Q: The target is the Integrator complex subunit 1 R4 domain-containing protein from Caenorhabditis.

Target sequence: MTDIDERKTRGGSQQRFLPNDQQAINDPISKLIYEYERAQRFSDRDLLDLIRKVERNNPERVSKAPKFVCQLLTHKSAPIRKSAFATCLLILVHPQSPRQMLLDAYRLALCNSNYQVTQYALSLLPQFVDACPEEANNLIKFGSIARNRLPAPTTNVEMYLSKAFTKAVQ

Starting minibinder: MSYSKGKLFSRLSDDQLDELFEIIKKYRKDPEKSKLAMKIIEEVRSQDLENISDEEFDRRVKELAEKMRRELS

The predicted pose of the binder on its target:
């Protein structure tokens, strides 16, 4: 059925009968994030299940997801970190995402005292450049600084920087 | 620790990285020139760049930039 009167034409504008219903659609996952942030007793398994739920449910539309993900990039648990980075990239590819917040958190992960976090963040540098090519020069500079901080850098680190440069020019 | 050949990007100064980026971004949507640019960079990255002086490193980066300008234009 064509919804001429409700969709909107212009002046008549839509009679969206429930602005709160749109908030409710966005609120269920954000409400779970809110409850997690209030609760002190969530297990790592519960947290992993929650970040995976965010990842699978259009994280770019979940209002609390960007801040939630940013807090998890440096989590002590590798599966949680990996899911958080994947979710971060899924949000970041959308131009209306809070890109500066996400990129700042990524830069902090590159500076983390836990070198497993730094190394993993650095391994994803090409993907971050691909998602945000306008930040490519800055991202590669931060990746170079992160490489210089690692106590026993592997041969793969220069490869990640090279791949990031390749992404920047494609 | 063995030679870490290809230590180009982690050794570039900010100005050197900016110069290489400015050269290559002109050809960003040209697949043949982008591929050629990366081939030229990989040839330099395969050299032993870790055991050379800063002066020699800077000379090789300048030669890289000059070669890219010449061959991509």

A: All structures and binding effects here come from computation rather than measurement.

Q: The binder's L20, in helix 2, rests against the target's F165. Is L20M predicted to favour binding or disfavour it?

A: Neither, it seems, so the starting design remains the reference. Methionine meets the same ring, and probably serves as an equivalent hydrophobic partner.

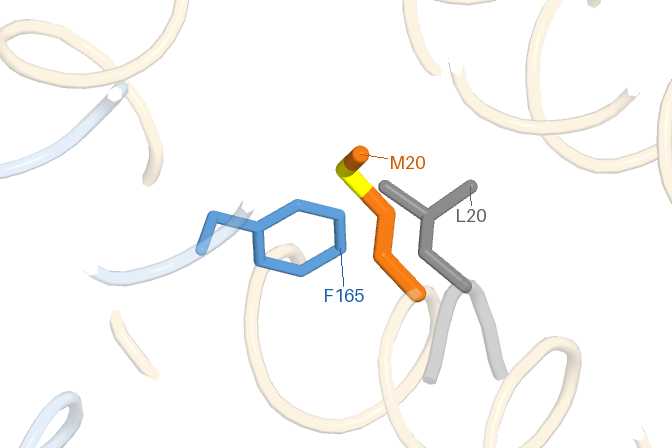
L20M beside the target's F165, with the old side chain gray, the new one orange and target residues blue. Only one of the repeated predictions is pictured each time, with dashes for its possible hydrogen bonds; only those that persist from model to model count as bonds in the text.

Q: K5, in the binder's helix 1, has no lasting target contact. Is K5Y bad news for predicted binding?

A: No, it's good news, and this becomes the reference. The pose shifts, Y5 lies against the target's S162 and F165, and the binder's S10 hydrogen-bonds to target N148. An aromatic ring plausibly covers this surface better than a flexible, charged lysine.

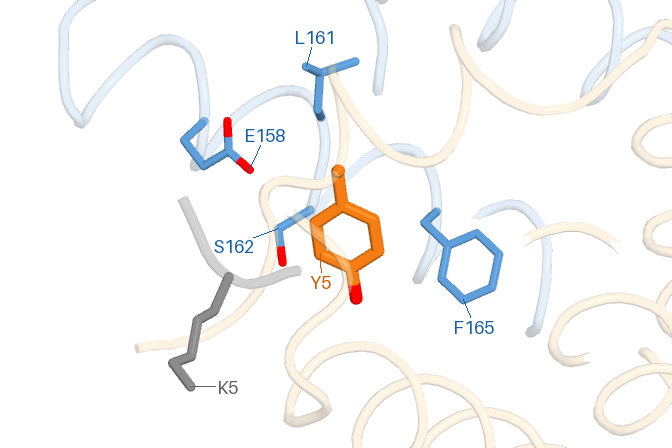
K5Y near the target's E158, L161, S162 and F165, with the old binder laid onto the new pose.

Q: Besides that tyrosine, the binder has D14 salt-bridged to the target's K141 and I41 against its F165. Does Y5K/D14W/I41D improve modelled binding?

A: No, it's a large regression, with no reliable pose. Losing a ring, breaking a salt bridge and putting charge beside F165 could each contribute.

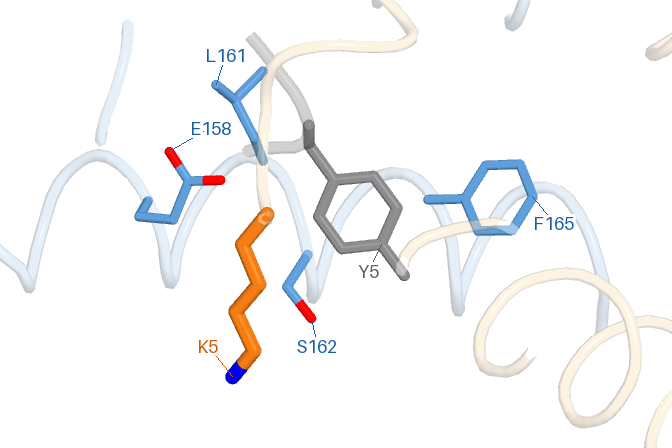
Y5K near the target's E158, L161, S162 and F165, with the variant laid onto the earlier pose.

Q: The binder's Y5, F9 and M38 all touch the target's F165, with F9 also reaching I140 and M38 reaching V169. Would adopting Y5F/F9Y/M38L improve the predicted fit?

A: No, it's a setback. F5 moves to the target's E158, Y9 spreads across E158, L161, S162 and F165, and L38 keeps only V169. Thinner coverage of F165 and I140 may be the cost.

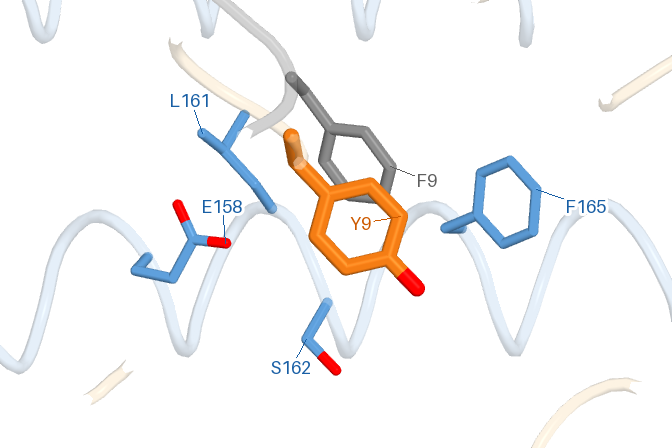
F9Y near the target's E158, L161, S162 and F165, with the old binder laid onto the new pose.

Q: The binder's loop residue R28 touches the target's P133 and Q170 and hydrogen-bonds to its backbone at K167 and A168. With S10 and M38 placed as before, is S10Q/R28W/M38W predicted to beat the reference?

A: No, it's a big step backward, and no dependable pose emerges. Tryptophan is unlikely to reproduce arginine's hydrogen bonding, and the added bulk may crowd the interface.

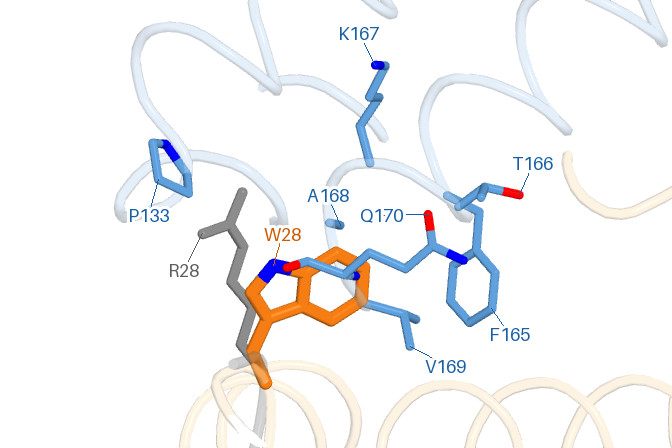
R28W near the target's P133 and F165 through Q170, with the variant laid onto the earlier pose.

Q: In the binder, S13 has no stable contact, F21 covers the target's A136, N137, I140 and F165, and I24 meets F165 and V169. Is S13L/F21R/I24G expected to favour binding or disfavour it?

A: It favours it strongly, giving a new reference. R21 lies along the target's F165, A168 and V169 and hydrogen-bonds to N137 and the A168 backbone. L13 only grazes K141, and G24 only grazes V169. Arginine's long stem and polar tip seem suited to this mixed surface, and glycine may make room, though the replacements share the credit.

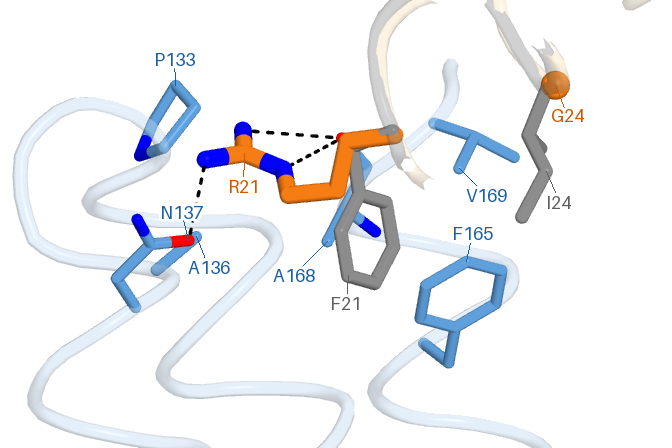
F21R/I24G near the target's N137, F165, A168 and V169, with the old binder laid onto the new pose.

Q: The binder's S10 touches the target's S144 and bonds to N148, L13 skims K141, and Y27 has no regular partner. Is S10A/L13S/Y27N bad news for modelled binding?

A: Neither good nor bad, so the reference stays. A10 and S13 make only glancing contact, and N27 makes none that lasts. The lost hydrogen bond and leucine both appear dispensable.

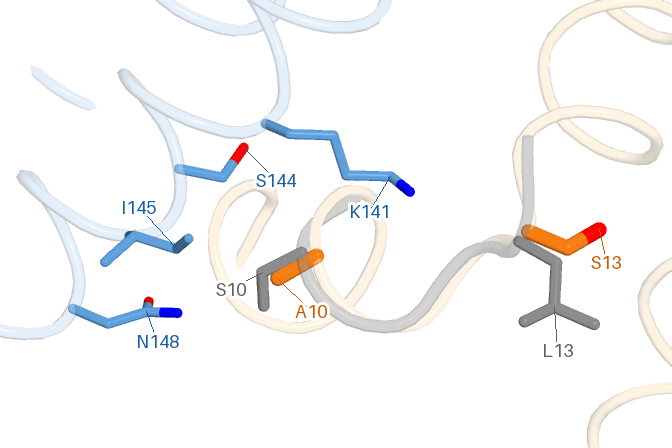
S10A/L13S beside the target's K141, S144, I145 and N148.

Q: The binder's M38 now meets the target's S162 and F165, while L13 and R21 sit as just described. Does L13W/R21H/M38W improve predicted binding?

A: No, it regresses sharply, leaving no trustworthy pose. Histidine lacks arginine's reach, and tryptophan at 38 again accompanies a lost pose, but neither is tested alone.

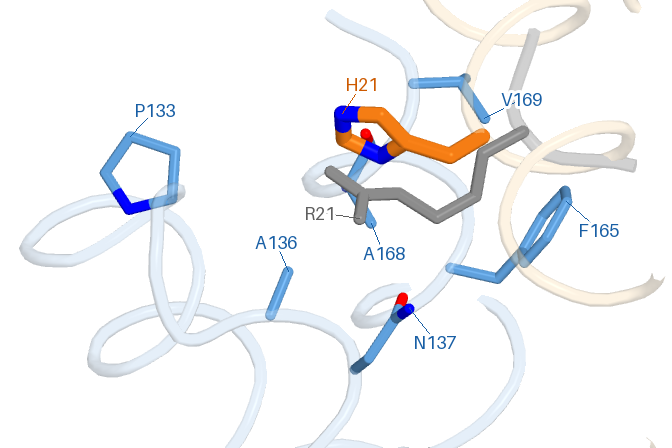
R21H near the target's N137, F165, A168 and V169, with the variant laid onto the earlier pose.

Q: The binder's R21 links the target's N137 and A168, G24 brushes V169, and I41 touches F165. Would switching to R21Y/G24P/I41L help in the model?

A: No, it's a major setback. Y21 touches the target's F165 and A168 without arginine's hydrogen bonds. L41 keeps F165 and P24 meets V169, but proline may distort helix 2.

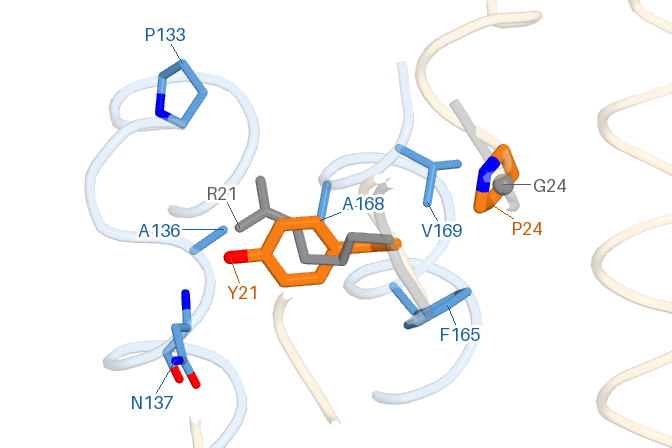
R21Y/G24P beside the target's N137, F165, A168 and V169.

Q: The binder's Y5 now lies across the target's E158, L161 and S162, K7 skims N148, and R21 holds its hydrogen bonds. Is Y5K/K7G/R21F predicted to outperform the reference?

A: No, it falls far behind. The pose shifts, G7's backbone bonds to the target's E158, and K5 merely brushes R147 and N148. F21 makes broad contact, including I140 and F165, yet that apparently cannot replace what tyrosine and arginine supplied.

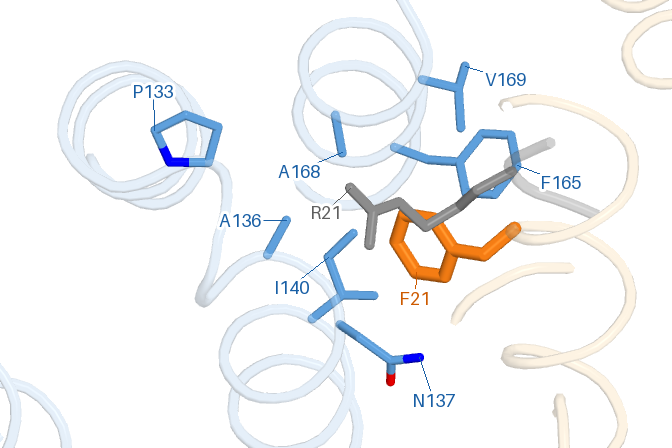
R21F beside the target's A136, N137, I140, F165, A168 and V169.

Q: Along with Y5 against the target's E158, the binder has R45 salt-bridged to that glutamate and D18 hydrogen-bonded to N137. Should Y5D/D18E/R45N favour computed binding or disfavour it?

A: It disfavours it heavily. E18 keeps the bond and D5 pairs with the target's R147, but N45 hardly reaches E158. The new charge pair probably cannot offset losing both the ring and the old salt bridge.

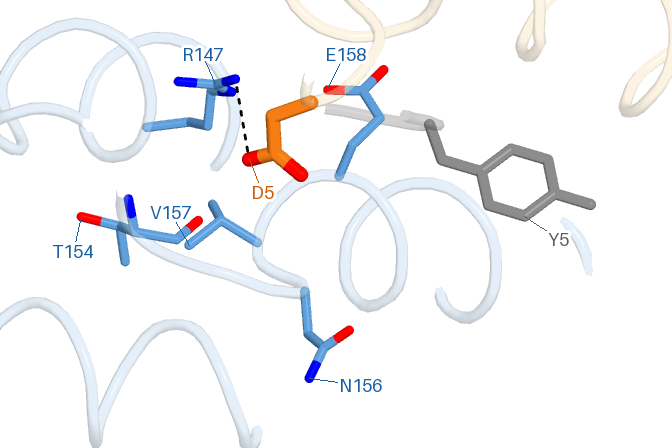
Y5D near the target's R147 and E158, with the old binder laid onto the new pose.

Q: In the binder, S10 bonds to the target's N148, L13 grazes K141, and R21 bonds to N137 and A168. Is S10A/L13S/R21I bad news for expected binding?

A: Yes, it's bad news. A10 and S13 again make slight contact, while I21 touches the target's A136, N137, F165 and A168 without hydrogen bonding. Since S10A and L13S were tolerated alongside Y27N, losing arginine is the likeliest cause.

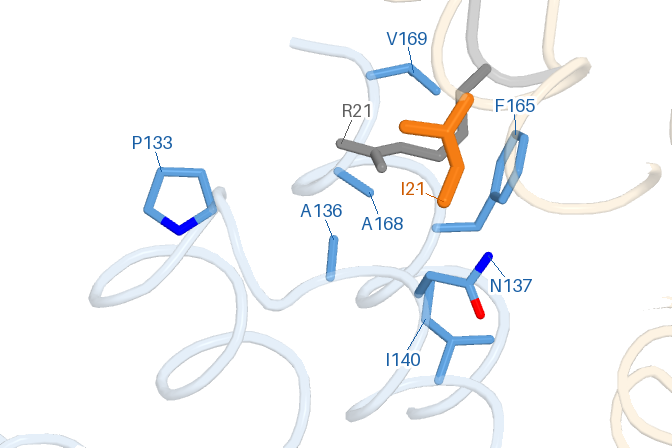
R21I beside the target's A136, N137, F165 and A168.

Q: The binder's F9, L17 and M38 surround the target's F165, also touching I140, N137 and S162 respectively. Does F9H/L17F/M38I improve modelled binding?

A: No, it's a steep regression. The pose shifts: H9 bonds to the target's N137, F17 adds A136, and I38 moves to T166 and Q170. The binder's Y5 leaves E158 and L161. Reshaping this hydrophobic cluster seems to displace helix 1.

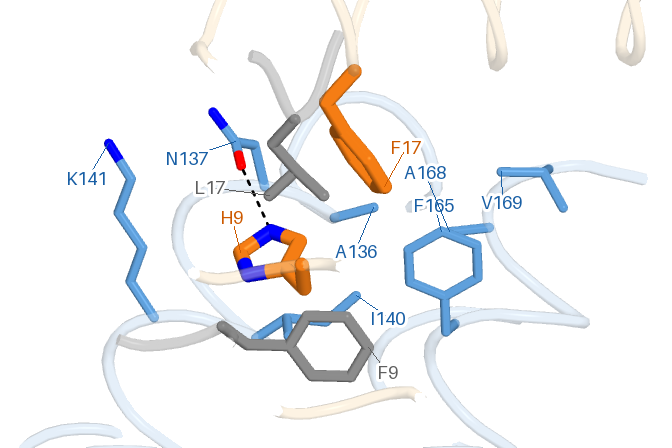
F9H/L17F beside the target's A136, N137, I140, K141 and F165.

Q: With the binder's Y5 on the target's E158, L161 and S162, R28 against Q170 and K29 unengaged, would Y5K/R28K/K29N give a better predicted binder?

A: No, a much poorer one. K28 keeps the target's Q170 and N29 stays unengaged, but K5 only skims R147 and E158. Loss of the tyrosine is the most plausible explanation.

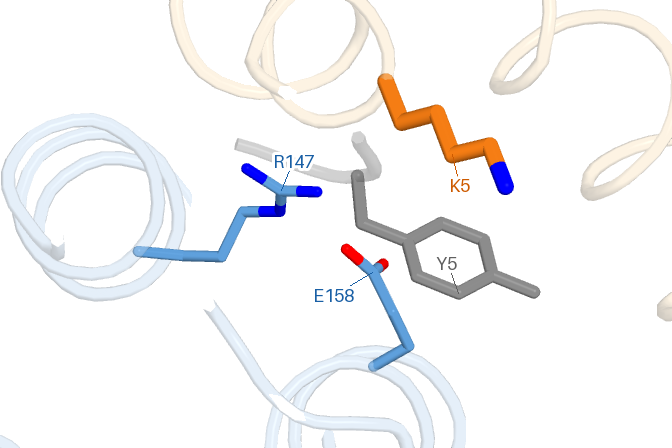
Y5K near the target's R147 and E158, with the old binder laid onto the new pose.

Q: The binder's S34 and A37 in helix 3, and D58 in helix 4, have no persistent target contacts. Is S34Q/A37F/D58S predicted to improve on the reference?

A: Yes, and it becomes the reference. Q34 hydrogen-bonds to the target's Q170, and F37 settles against F165 and V169, while the binder's L20 loses F165. S58 stays clear of the target. The longer side chains probably extend the interface, though their shares are unresolved.

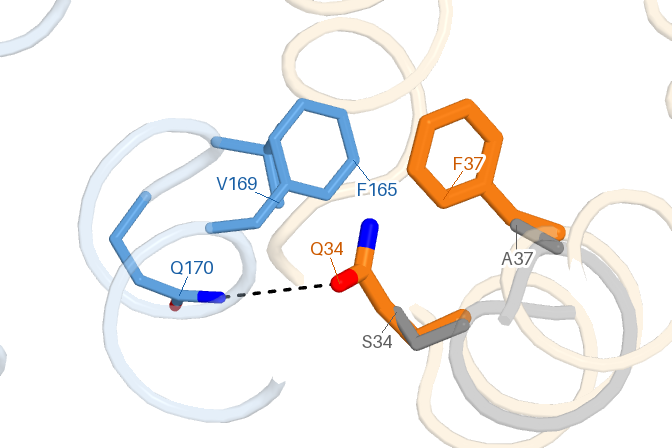
A37F/S34Q beside the target's F165, V169 and Q170.

Q: The binder's F9 now touches the target's I140, L161 and F165, Q34 bonds to Q170, and M38 meets F165. Is F9W/Q34M/M38L expected to favour binding or disfavour it?

A: Neither, it seems, so the reference holds. W9 keeps the target's I140 and F165 and hydrogen-bonds to the L161 backbone. M34 only brushes V169, and L38 only brushes T166. Gains and losses may cancel, or these contacts may matter little.

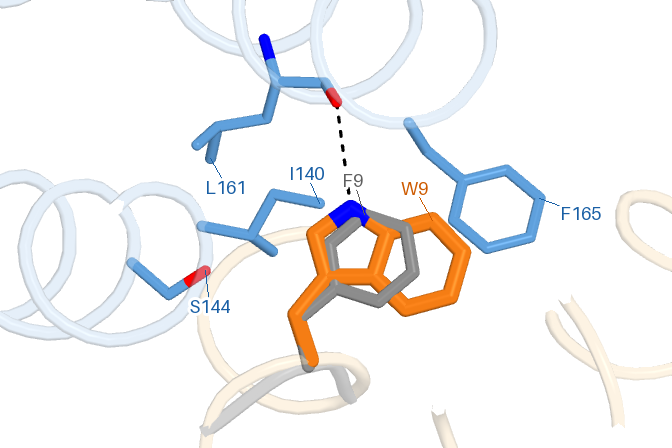
F9W beside the target's I140, S144, L161 and F165.

Q: The binder's R21 still spans the target's N137, F165, A168 and V169. Is R21N alone bad news for predicted binding?

A: Yes, very bad news. N21 retains the N137 bond and V169 contact but loses F165 and A168, and the binder's R45 loses its salt bridge to target E158. This single replacement suggests that polarity is insufficient without arginine's reach.

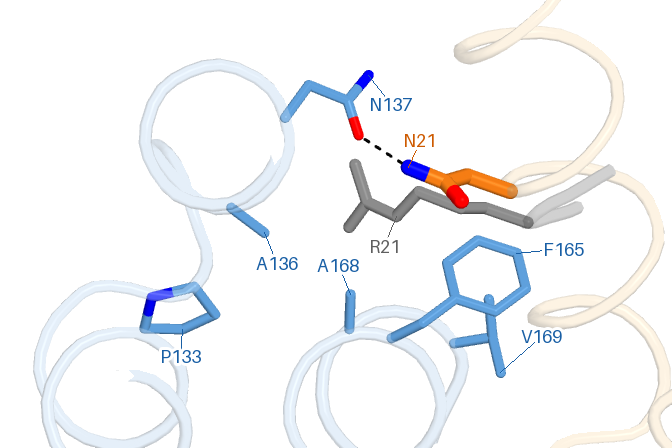
R21N beside the target's N137, F165, A168 and V169.

Q: Which design comes out best overall?

A: The one carrying K5Y/S13L/F21R/I24G/S34Q/A37F/D58S, predicted to bind far better than the start, with a confidently modelled interface.

Final sequence: MSYSYGKLFSRLLDDQLDELREIGKKYRKDPEKQKLFMKIIEEVRSQDLENISDEEFSRRVKELAEKMRRELS

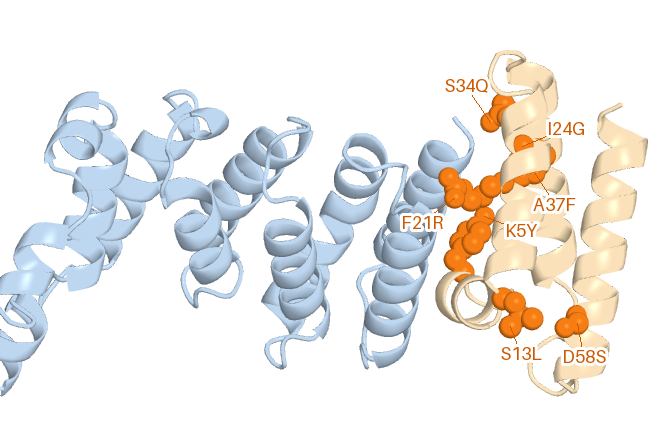
The final complex, with the target pale blue, the binder pale orange and side chains that differ from the start as orange spheres.

Q: What does this target want from a binder?

A: The predictions favour hydrophobic side chains around the target's F165, supplied by the binder's F9, L17, F37, M38 and I41. The strongest cases are for tyrosine at binder position 5, covering target E158, L161 and S162, and arginine at 21, linking target N137 to the A168 backbone. At the edges, the binder's D14 and R45 complement target K141 and E158, and D18 bonds to N137, though none is tested alone. Binder positions 10, 13, 20, 27 and 34 look more tolerant.

The predictions argue against lysine or aspartate at 5 and against shorter or aromatic substitutes for R21. Tryptophan at 38, aspartate at 41 and proline at 24 also look risky, though they appear only in combination with other replacements.